Target, a HEPN domain-containing protein from Saprospirales: MTKQEYIEYWKAVSEKDWTAAMHLYESGDYLHSLFFAHLVLEKLLKACWVKDNSLDIPPKTHNLLVLLSQTTLSPSVEQLRLLSQMNQFQLDSRYPDYKLNMYRIATKSYTGELLQEIENTIKWLHNSLS

Starting antibody Fv: VH: EVKLHQSGAELVNPGASVKISCKAPGYTYTSYVLEWVKQRPGHGLEWIGEIRLSSGHTNYNEKFKDKATFTADTSSNTAYMQLSSLTSDDSAVYYCAKLSKGYWGQGTTVTVSS VL: DIELTQSPSSMYASLGERVTITCKASQDIGNDLNWFQQKPGKSPKTLIYHSDKLVDGVPSRFSGSGSGQDYSLIISSLEFEDMGIYYCLQGARDPFTFGGGTKLELK

Predicted starting complex, target first:
């Protein structure tokens, strides 16, 4: 795949994850909604990484701040706070007691507010890829 | 500070319908969810439901799903609630709100006459 | 539906007194509990969101605490303008539900 084809790949799969996040929110599965929203941000940051680096394959990290630090993006204070907060919702590497606590925290109002901030950040990342 | 502006008071006949508007700030549009709340003396406050302005997706309290209908106009950032088949039990103050942020409209008084 | 039980339903208190109002949820609501004040003929004014976060412009004599199912609103030193009805509200699960209110009156 070309560099541009990798960028479009990451953008395309992130869009599917956003659709999943919204469906999960609407059905009341707030924790998994945030997990998929985290995947959107990770994949868009990987697209930005590919754009800003000579290599075509981004690091295999799930840490949003590590990916961000290797791009030319200039985040606001609010965007940095959000990306740091969203690292909490990388659930694949977490033990069950961590996940149980996150179920308690991810209420409707909490999740809804984060999804609004995430959507704004998604727009910012897309603008940098165009 | 977000200001939610509602349409004015309504005096209506039993069996009629009424439509209340709620205008939200123009800078927030795609993920904004507006809540509707009913307040009657002696019955406290009741959540009627919500609408996402960007998609028009609605979510109703079961108690009100045959009474209230939500719509939205995304170009004007305005949500609407229509109340149908009005009875005296529908006489109340109705609020739109962004409950997660603690923003409340000024309220719209609906009075159903005899 | 998540039931919110406020206590007391009404109370009398003196200026300068510490006032505590409680809200008990029928299940864990993850600190998704707001407190608001309503004065006669006026729209609600939110004081506290997310259990313990003070809304900008609300006097610091107001505070919130609690987690899980048990929440409290505290007025450290009651002032004349604090009269009104206080409500709790949960936004953790649909339908959103309100406490029955606590009417606060001066002695």
């Amino acid at each position: 795949m070309t560099k541009q084809e990798y960028i479009e790949y990451w953008k395309a799969v992130s869009e599917k994850d956003w659709t999943a996040a919204m469906h999960l929110y609407e059905s009341g599965d707030y924790l998994h909604s945030l997990f998929f929203a985290h995947l959107v941000l990770e994949k868009l940051l990987k697209a930005c990484w590919v754009k800003d680096n000579s290599l075509d394959i981004p690091p295999k990290t799930h840490n949003l701040l590590v990916l961000l630090s290797q791009t030319t993006l200039s985040p606001s204070v609010e965007q940095l706070r959000l990306l740091s907060q969203m690292n909490q919702f990388q659930l694949d590497s977490r033990y069950p007691d961590y996940k149980l606590n996150m179920y308690r925290i991810a209420t409707k109002s909490y999740t809804g507010e984060l999804l609004q901030e995430i959507e704004n950040t998604i727009k910012w990342l897309h603008n940098s890829l165009s | 500070e977000v200001k939610l502006h509602q349409s004015g008071a309504e005096l209506v006949n039993p069996g009629a319908s009424v439509k209340i508007s709620c205008k939200a700030p123009g800078y927030t549009y795609t993920s904004y969810v507006l809540e509707w709340v009913k307040q009657r003396p002696g019955h406290g406050l009741e959540w009627i439901g919500e609408i996402r302005l960007s998609s028009g997706h609605t979510n109703y309290n079961e108690k009100f799903k045959d009474k209230a209908t939500f719509t939205a106009d995304t170009s004007s950032n305005t949500a609407y609630m229509q109340l149908s088949s009005l009875t005296s039990d529908d006489s109340a103050v109705y609020y739109c709100a962004k409950l997660s942020k603690g923003y409340w409209g000024q309220g719209t008084t609906v009075t159903v006459s005899s | 539906d998540i039931e919110l039980t406020q206590s007391p339903s009404s109370m009398y208190a003196s200026l300068g007194e510490r006032v505590t109002i409680t809200c008990k949820a029928s299940q864990d609501i993850g600190n998704d509990l707001n407190w608001f004040q309503q004065k006669p003929g006026k729209s609600p004014k939110t004081l506290i969101y997310h259990s313990d976060k003070l809304v900008d412009g609300v006097p610091s004599r107001f505070s919130g605490s609690g987690s899980g199912q048990d929440y409290s609103l505290i007025i450290s030193s009651l002032e004349f303008e604090d009269m009104g009805i206080y409500y709790c509200l949960q936004g953790a699960r649909d339908p959103f539900t309100f406490g029955g209110g606590t009417k606060l009156e001066l002695k």

The site is mostly helical, spanning target residues Trp18 to Tyr30 and Arg104 to Lys123. Antibody residues are marked HC (heavy chain) or LC (light chain) and numbered sequentially along each chain; unmarked residues are the target's. All structures and binding outcomes here are computed, not measured. Each step is compared with the parent sequence, the best design so far.

If we make HC Ser31Thr and HC Leu53Pro, do we lose affinity?

Prediction: No, we gain it. In CDR-H1, HC Ser31 rests against Gln116, whereas threonine, with its extra methyl, packs against Trp18, Met22 and Leu115 and hydrogen-bonds to Glu119. Neither residue at HC 53 makes steady contact, so threonine is the likelier, though unproven, cause. Both swaps enter the parent sequence.

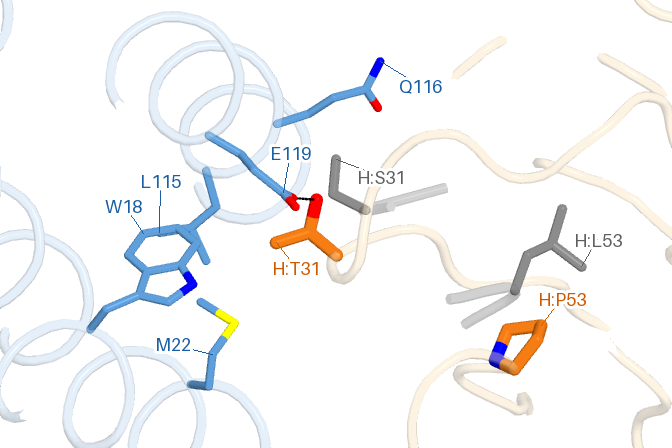
HC Ser31Thr and HC Leu53Pro near Trp18, Met22, Leu115, Gln116 and Glu119, with old side chains gray, new ones orange and target residues blue. In every panel, a dashed line is a polar contact in that particular model; the text follows the consensus of the predictions, so the two can differ.

Is the variant with HC Lys98Ser and LC Ala92Leu worse at binding than the parent sequence?

Prediction: Yes, worse. HC Lys98 in CDR-H3 only grazes Glu113, and serine loses even that. In CDR-L3, leucine keeps alanine's contacts with Thr107 and Lys108, but LC Asp32 lets go of Ser109. Either swap could be responsible, and neither is kept.

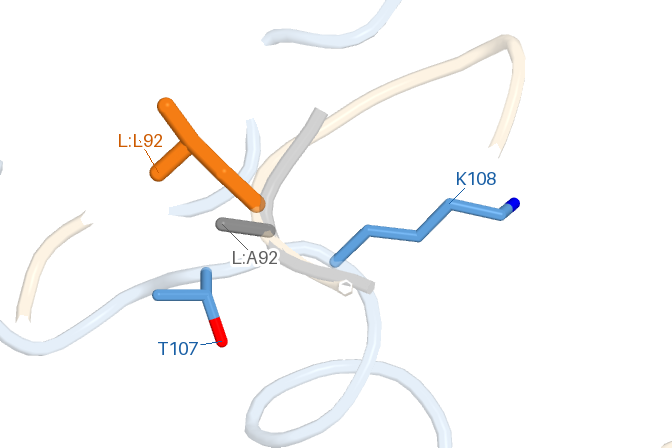
LC Ala92Leu beside Thr107 and Lys108.

Do HC Tyr29Trp, HC Arg52Met and HC Asn59Asp bring about stronger binding?

Prediction: No; binding roughly matches the parent sequence, which stays. The pose shifts, and tryptophan loses HC Tyr29's contacts with Glu119 and Asn120. In CDR-H2, methionine trades arginine's salt bridge to Glu26 for packing against Met22, Tyr25, Leu115 and Gln116, while aspartate turns a faint contact with Lys108 into a salt bridge. Gains and losses may cancel.

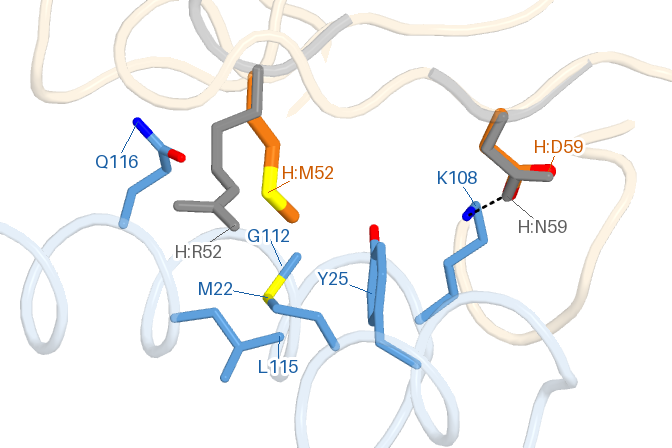
HC Arg52Met and HC Asn59Asp near Met22, Tyr25, Lys108, Leu115 and Gln116, with the old binder overlaid on the new pose.

If we make HC Arg52Lys, do we lose affinity?

Prediction: No, affinity is kept. Lysine gives up arginine's packing against Glu26 but preserves the salt bridge, so either positive side chain seems to serve. Arginine stays.

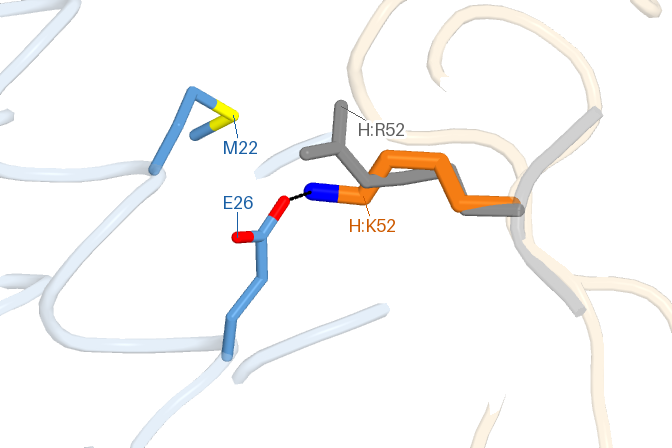
HC Arg52Lys beside Met22 and Glu26.

Is the variant with HC His57Tyr, HC Ser100Pro and LC Asp94Thr a worse binder?

Prediction: No, it's better. Tyrosine lies against Glu26 as histidine does. Proline in CDR-H3 exchanges serine's contacts with Glu113, including a hydrogen bond, for packing on Ser109. Threonine still touches Lys108, without aspartate's salt bridge, and LC His50 gains a hydrogen bond to Ser109. The contacts single out no cause, and all three swaps carry forward.

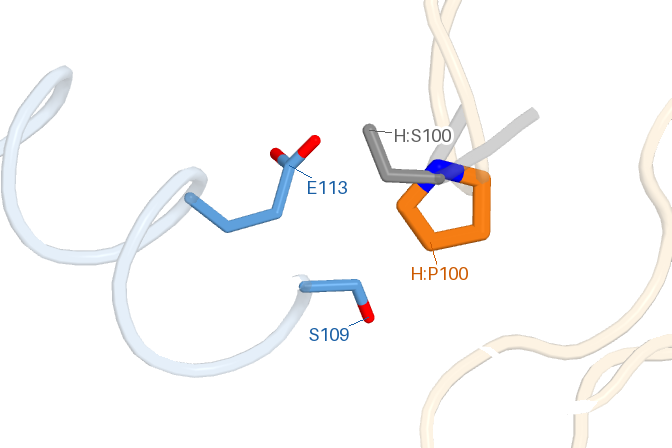
HC Ser100Pro beside Ser109 and Glu113.

Do HC Thr31Ser, HC Pro100Ser and LC Asp52Asn strengthen binding?

Prediction: No; binding is about level. HC Ser31 still hydrogen-bonds to Glu119 but leaves Trp18 and Met22, while HC Ser100 recovers its bond to Glu113, perhaps compensating. LC 52 makes no steady contact either way. The parent sequence stands.

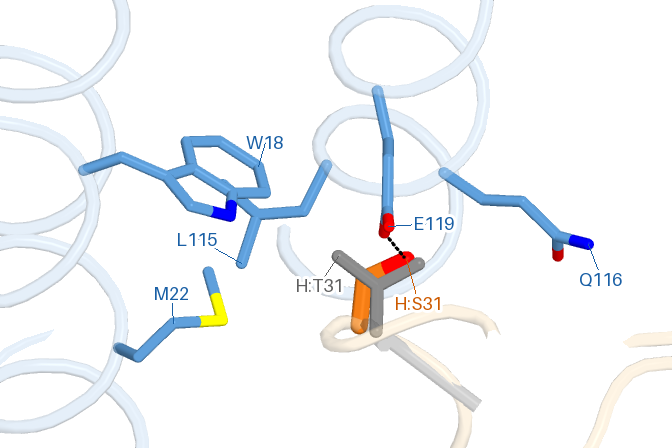
HC Thr31Ser near Trp18, Met22, Leu115, Gln116 and Glu119.

If we make HC Lys101Glu and LC Asp28Glu, do we lose affinity?

Prediction: Yes, affinity falls. HC Lys101 lies against Glu113, so glutamate there brings two negative charges together. In CDR-L1, lengthening aspartate to glutamate keeps the charge but loses the salt bridge to Arg104. Both plausibly hurt, and both are dropped.

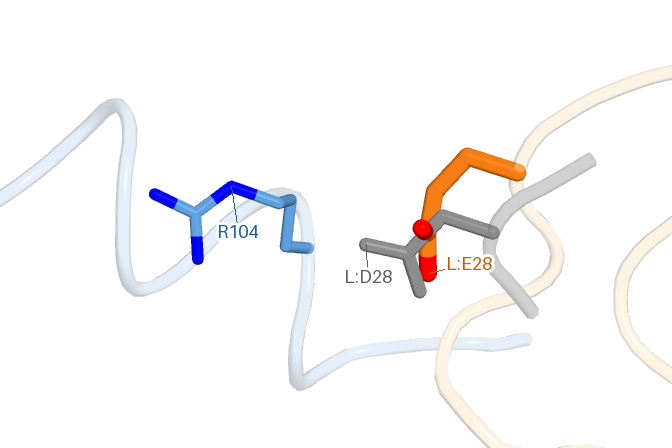
LC Asp28Glu near Arg104.

Is the LC Asn34Asp variant worse at binding than the parent sequence?

Prediction: No, they're comparable. Neither side chain at this CDR-L1 position steadily touches the target, which may be why the new charge matters little, although LC Asp32 and LC His50 lose hydrogen bonds to Ser109. Asparagine stays.

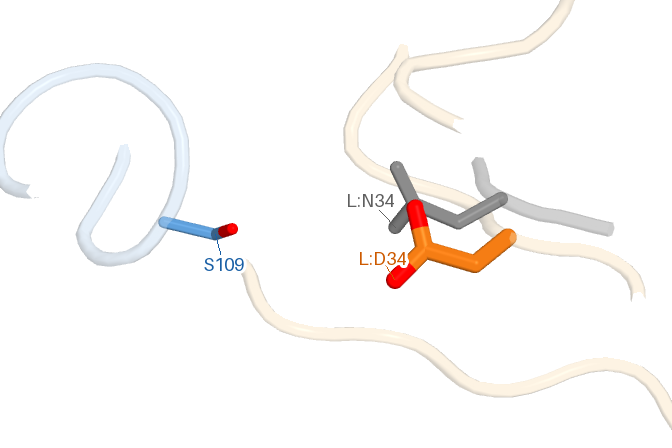
LC Asn34Asp near Ser109.

Does LC Phe96Tyr bring about stronger binding?

Prediction: Yes, stronger binding results. Both rings pack against Lys108 from CDR-L3, and HC Lys101 comes away from Glu113. The added hydroxyl may suit these polar surroundings, but no new bond to the target explains the gain. Tyrosine joins the parent sequence.

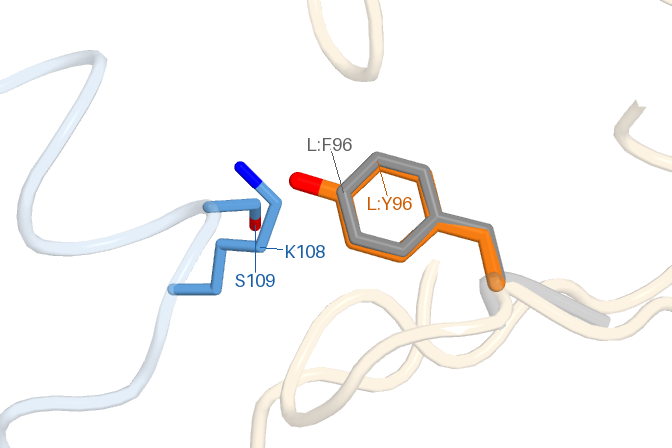
LC Phe96Tyr beside Lys108 and Ser109.

If we make HC Pro100Ser and LC Tyr96Phe, do we lose affinity?

Prediction: Yes, affinity drops. Serine adds a hydrogen bond to Glu113 and phenylalanine still meets Lys108, but HC Lys98 loses its bonds to Glu113 and Gln116, with HC Lys101 taking over the salt bridge. Given the previous step, removing the tyrosine hydroxyl probably contributes. Neither reversal is kept.

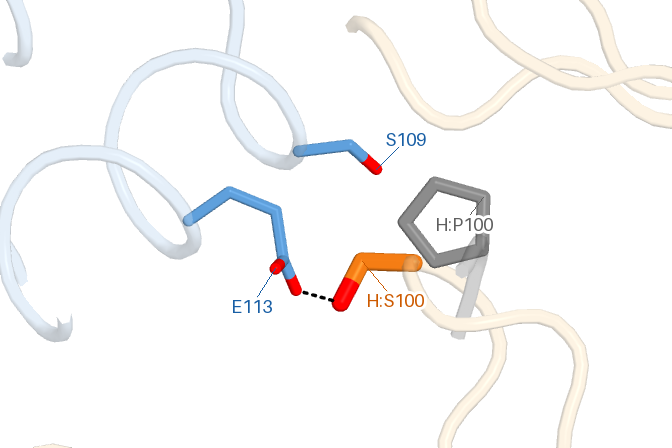
HC Pro100Ser beside Ser109 and Glu113.

Is the HC Arg52Tyr variant a worse binder than the parent sequence?

Prediction: Yes, worse. The ring packs against Tyr25 and Glu26 but cannot replace the salt bridge, and HC Lys98 again releases Glu113 and Gln116. Lost charge pairing may be the cost, one that the earlier methionine variant perhaps offset through its other swaps and shifted pose. Arginine remains.

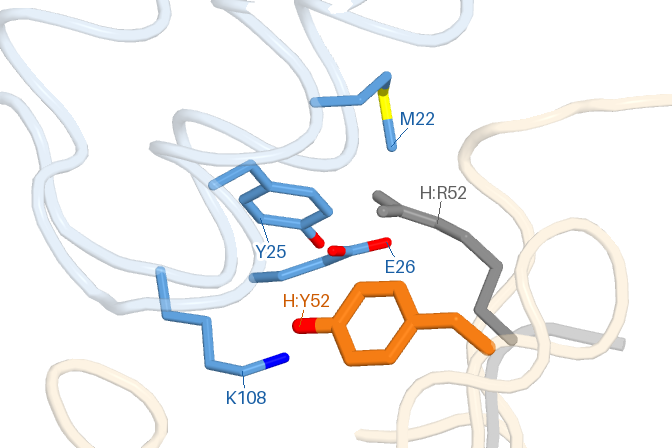
HC Arg52Tyr near Met22, Tyr25, Glu26 and Lys108.

Do HC Tyr29Phe, HC Tyr57His and LC Tyr96Phe bring about stronger binding?

Prediction: No, binding weakens greatly. HC Phe29 packs against Glu119, Asn120 and Lys123 but lacks the hydroxyl to bond with Asn120. The other two rings still meet Glu26 and Lys108. These modest contact changes hardly explain so large a loss, and all three tyrosines stay.

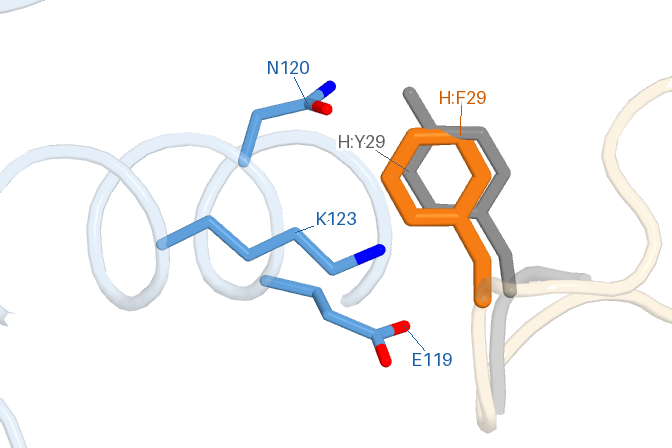
HC Tyr29Phe beside Glu119, Asn120 and Lys123.

If we make HC Tyr29Phe and HC Val33Gln, do we lose affinity?

Prediction: Yes, it falls sharply. Glutamine packs against and hydrogen-bonds to Tyr25, which valine only brushes, but phenylalanine loses steady contact with Glu119 and Asn120. HC Thr30 also loses its backbone bond to Glu119, and HC Thr31 leaves Leu115, suggesting that CDR-H1 loosens. Both swaps are discarded.

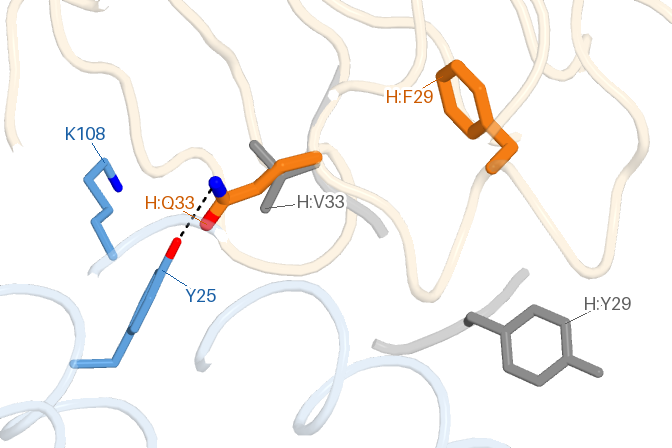
HC Tyr29Phe and HC Val33Gln with Tyr25 and Lys108, the old binder overlaid on the new pose.

Is the HC Glu50Met variant worse at binding than the parent sequence?

Prediction: Yes, far worse. This CDR-H2 glutamate forms a salt bridge with Lys108, whereas neutral methionine makes no steady contact. HC Ser55 also loses Glu26, and HC Pro100 loses Ser109. The charge pair appears to anchor the interface, and glutamate stays.

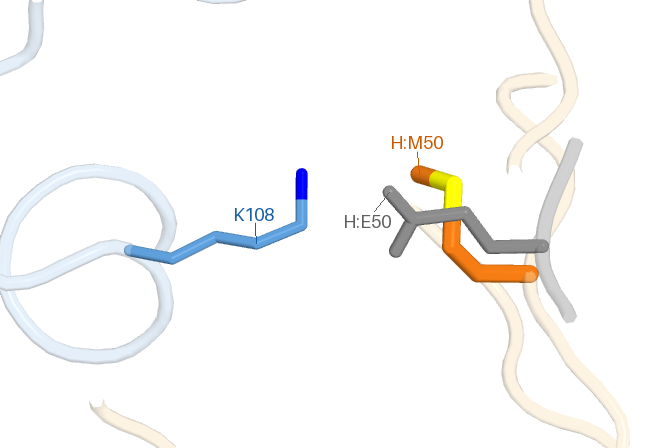
HC Glu50Met near Lys108.

Does HC Glu50Arg bring about stronger binding?

Prediction: No, binding is much weaker. The complex cannot be modelled reliably, so the new contacts are unknown. Arginine would replace the salt bridge with a positive charge facing Lys108, and repulsion is a reasonable guess. The swap is dropped.

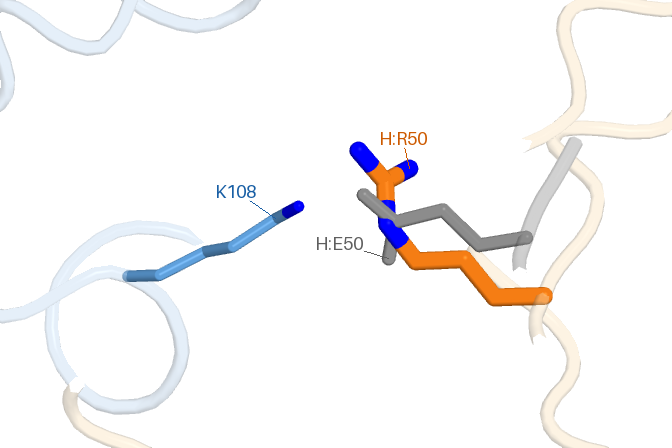
HC Glu50Arg near Lys108.

If we make HC Tyr29Leu, HC Thr31Ser and LC Gly91Leu, do we lose affinity?

Prediction: Yes, by a wide margin. HC Leu29 loses tyrosine's hold on Glu119 and Asn120, HC Ser31 merely skims Gln116, and HC Thr30 no longer bonds to Glu119. LC Leu91 keeps glycine's backbone bond to Ser109 and adds packing. CDR-H1 seems to disengage, though no one swap can be blamed, and none is kept.

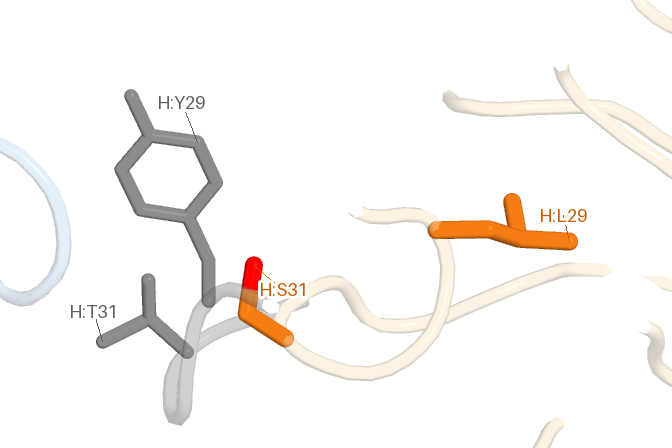
HC Thr31Ser and HC Tyr29Leu, with the old binder overlaid on the new pose.

The best design overall carries HC Ser31Thr, HC Leu53Pro, HC His57Tyr, HC Ser100Pro, LC Asp94Thr and LC Phe96Tyr. It has a confidently modelled interface and is predicted to bind far better than the start.

Final sequence: VH: EVKLHQSGAELVNPGASVKISCKAPGYTYTTYVLEWVKQRPGHGLEWIGEIRPSSGYTNYNEKFKDKATFTADTSSNTAYMQLSSLTSDDSAVYYCAKLPKGYWGQGTTVTVSS VL: DIELTQSPSSMYASLGERVTITCKASQDIGNDLNWFQQKPGKSPKTLIYHSDKLVDGVPSRFSGSGSGQDYSLIISSLEFEDMGIYYCLQGARTPYTFGGGTKLELK

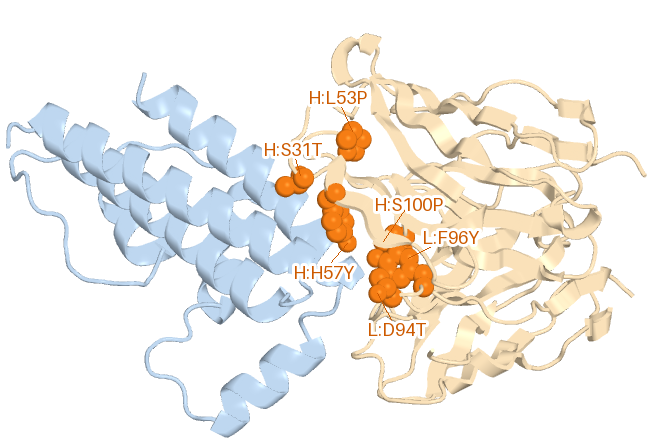
The final complex, target pale blue and binder pale orange, with side chains that differ from the start as orange spheres.

The predictions favor surrounding Lys108 with an acid at HC 50 and a tyrosine at LC 96. In CDR-H1, they favor HC Tyr29 bonding to Asn120, HC Thr30 bonding to Glu119, and HC Thr31 combining a hydroxyl for Glu119 with packing against Trp18, Met22 and Leu115. Glu26 suits arginine or lysine at HC 52. The best design also pairs HC Lys98 with Glu113 and the short LC Asp28 with Arg104, while LC Asp32, LC Gly91 and LC Ala92 hydrogen-bond along Thr107 to Tyr110.

The clearest things to avoid are methionine or arginine at HC 50, followed by tyrosine at HC 52 and phenylalanine at LC 96. Phenylalanine or leucine at HC 29 and an acid facing Glu113 also look unfavorable, though these appear only alongside other swaps.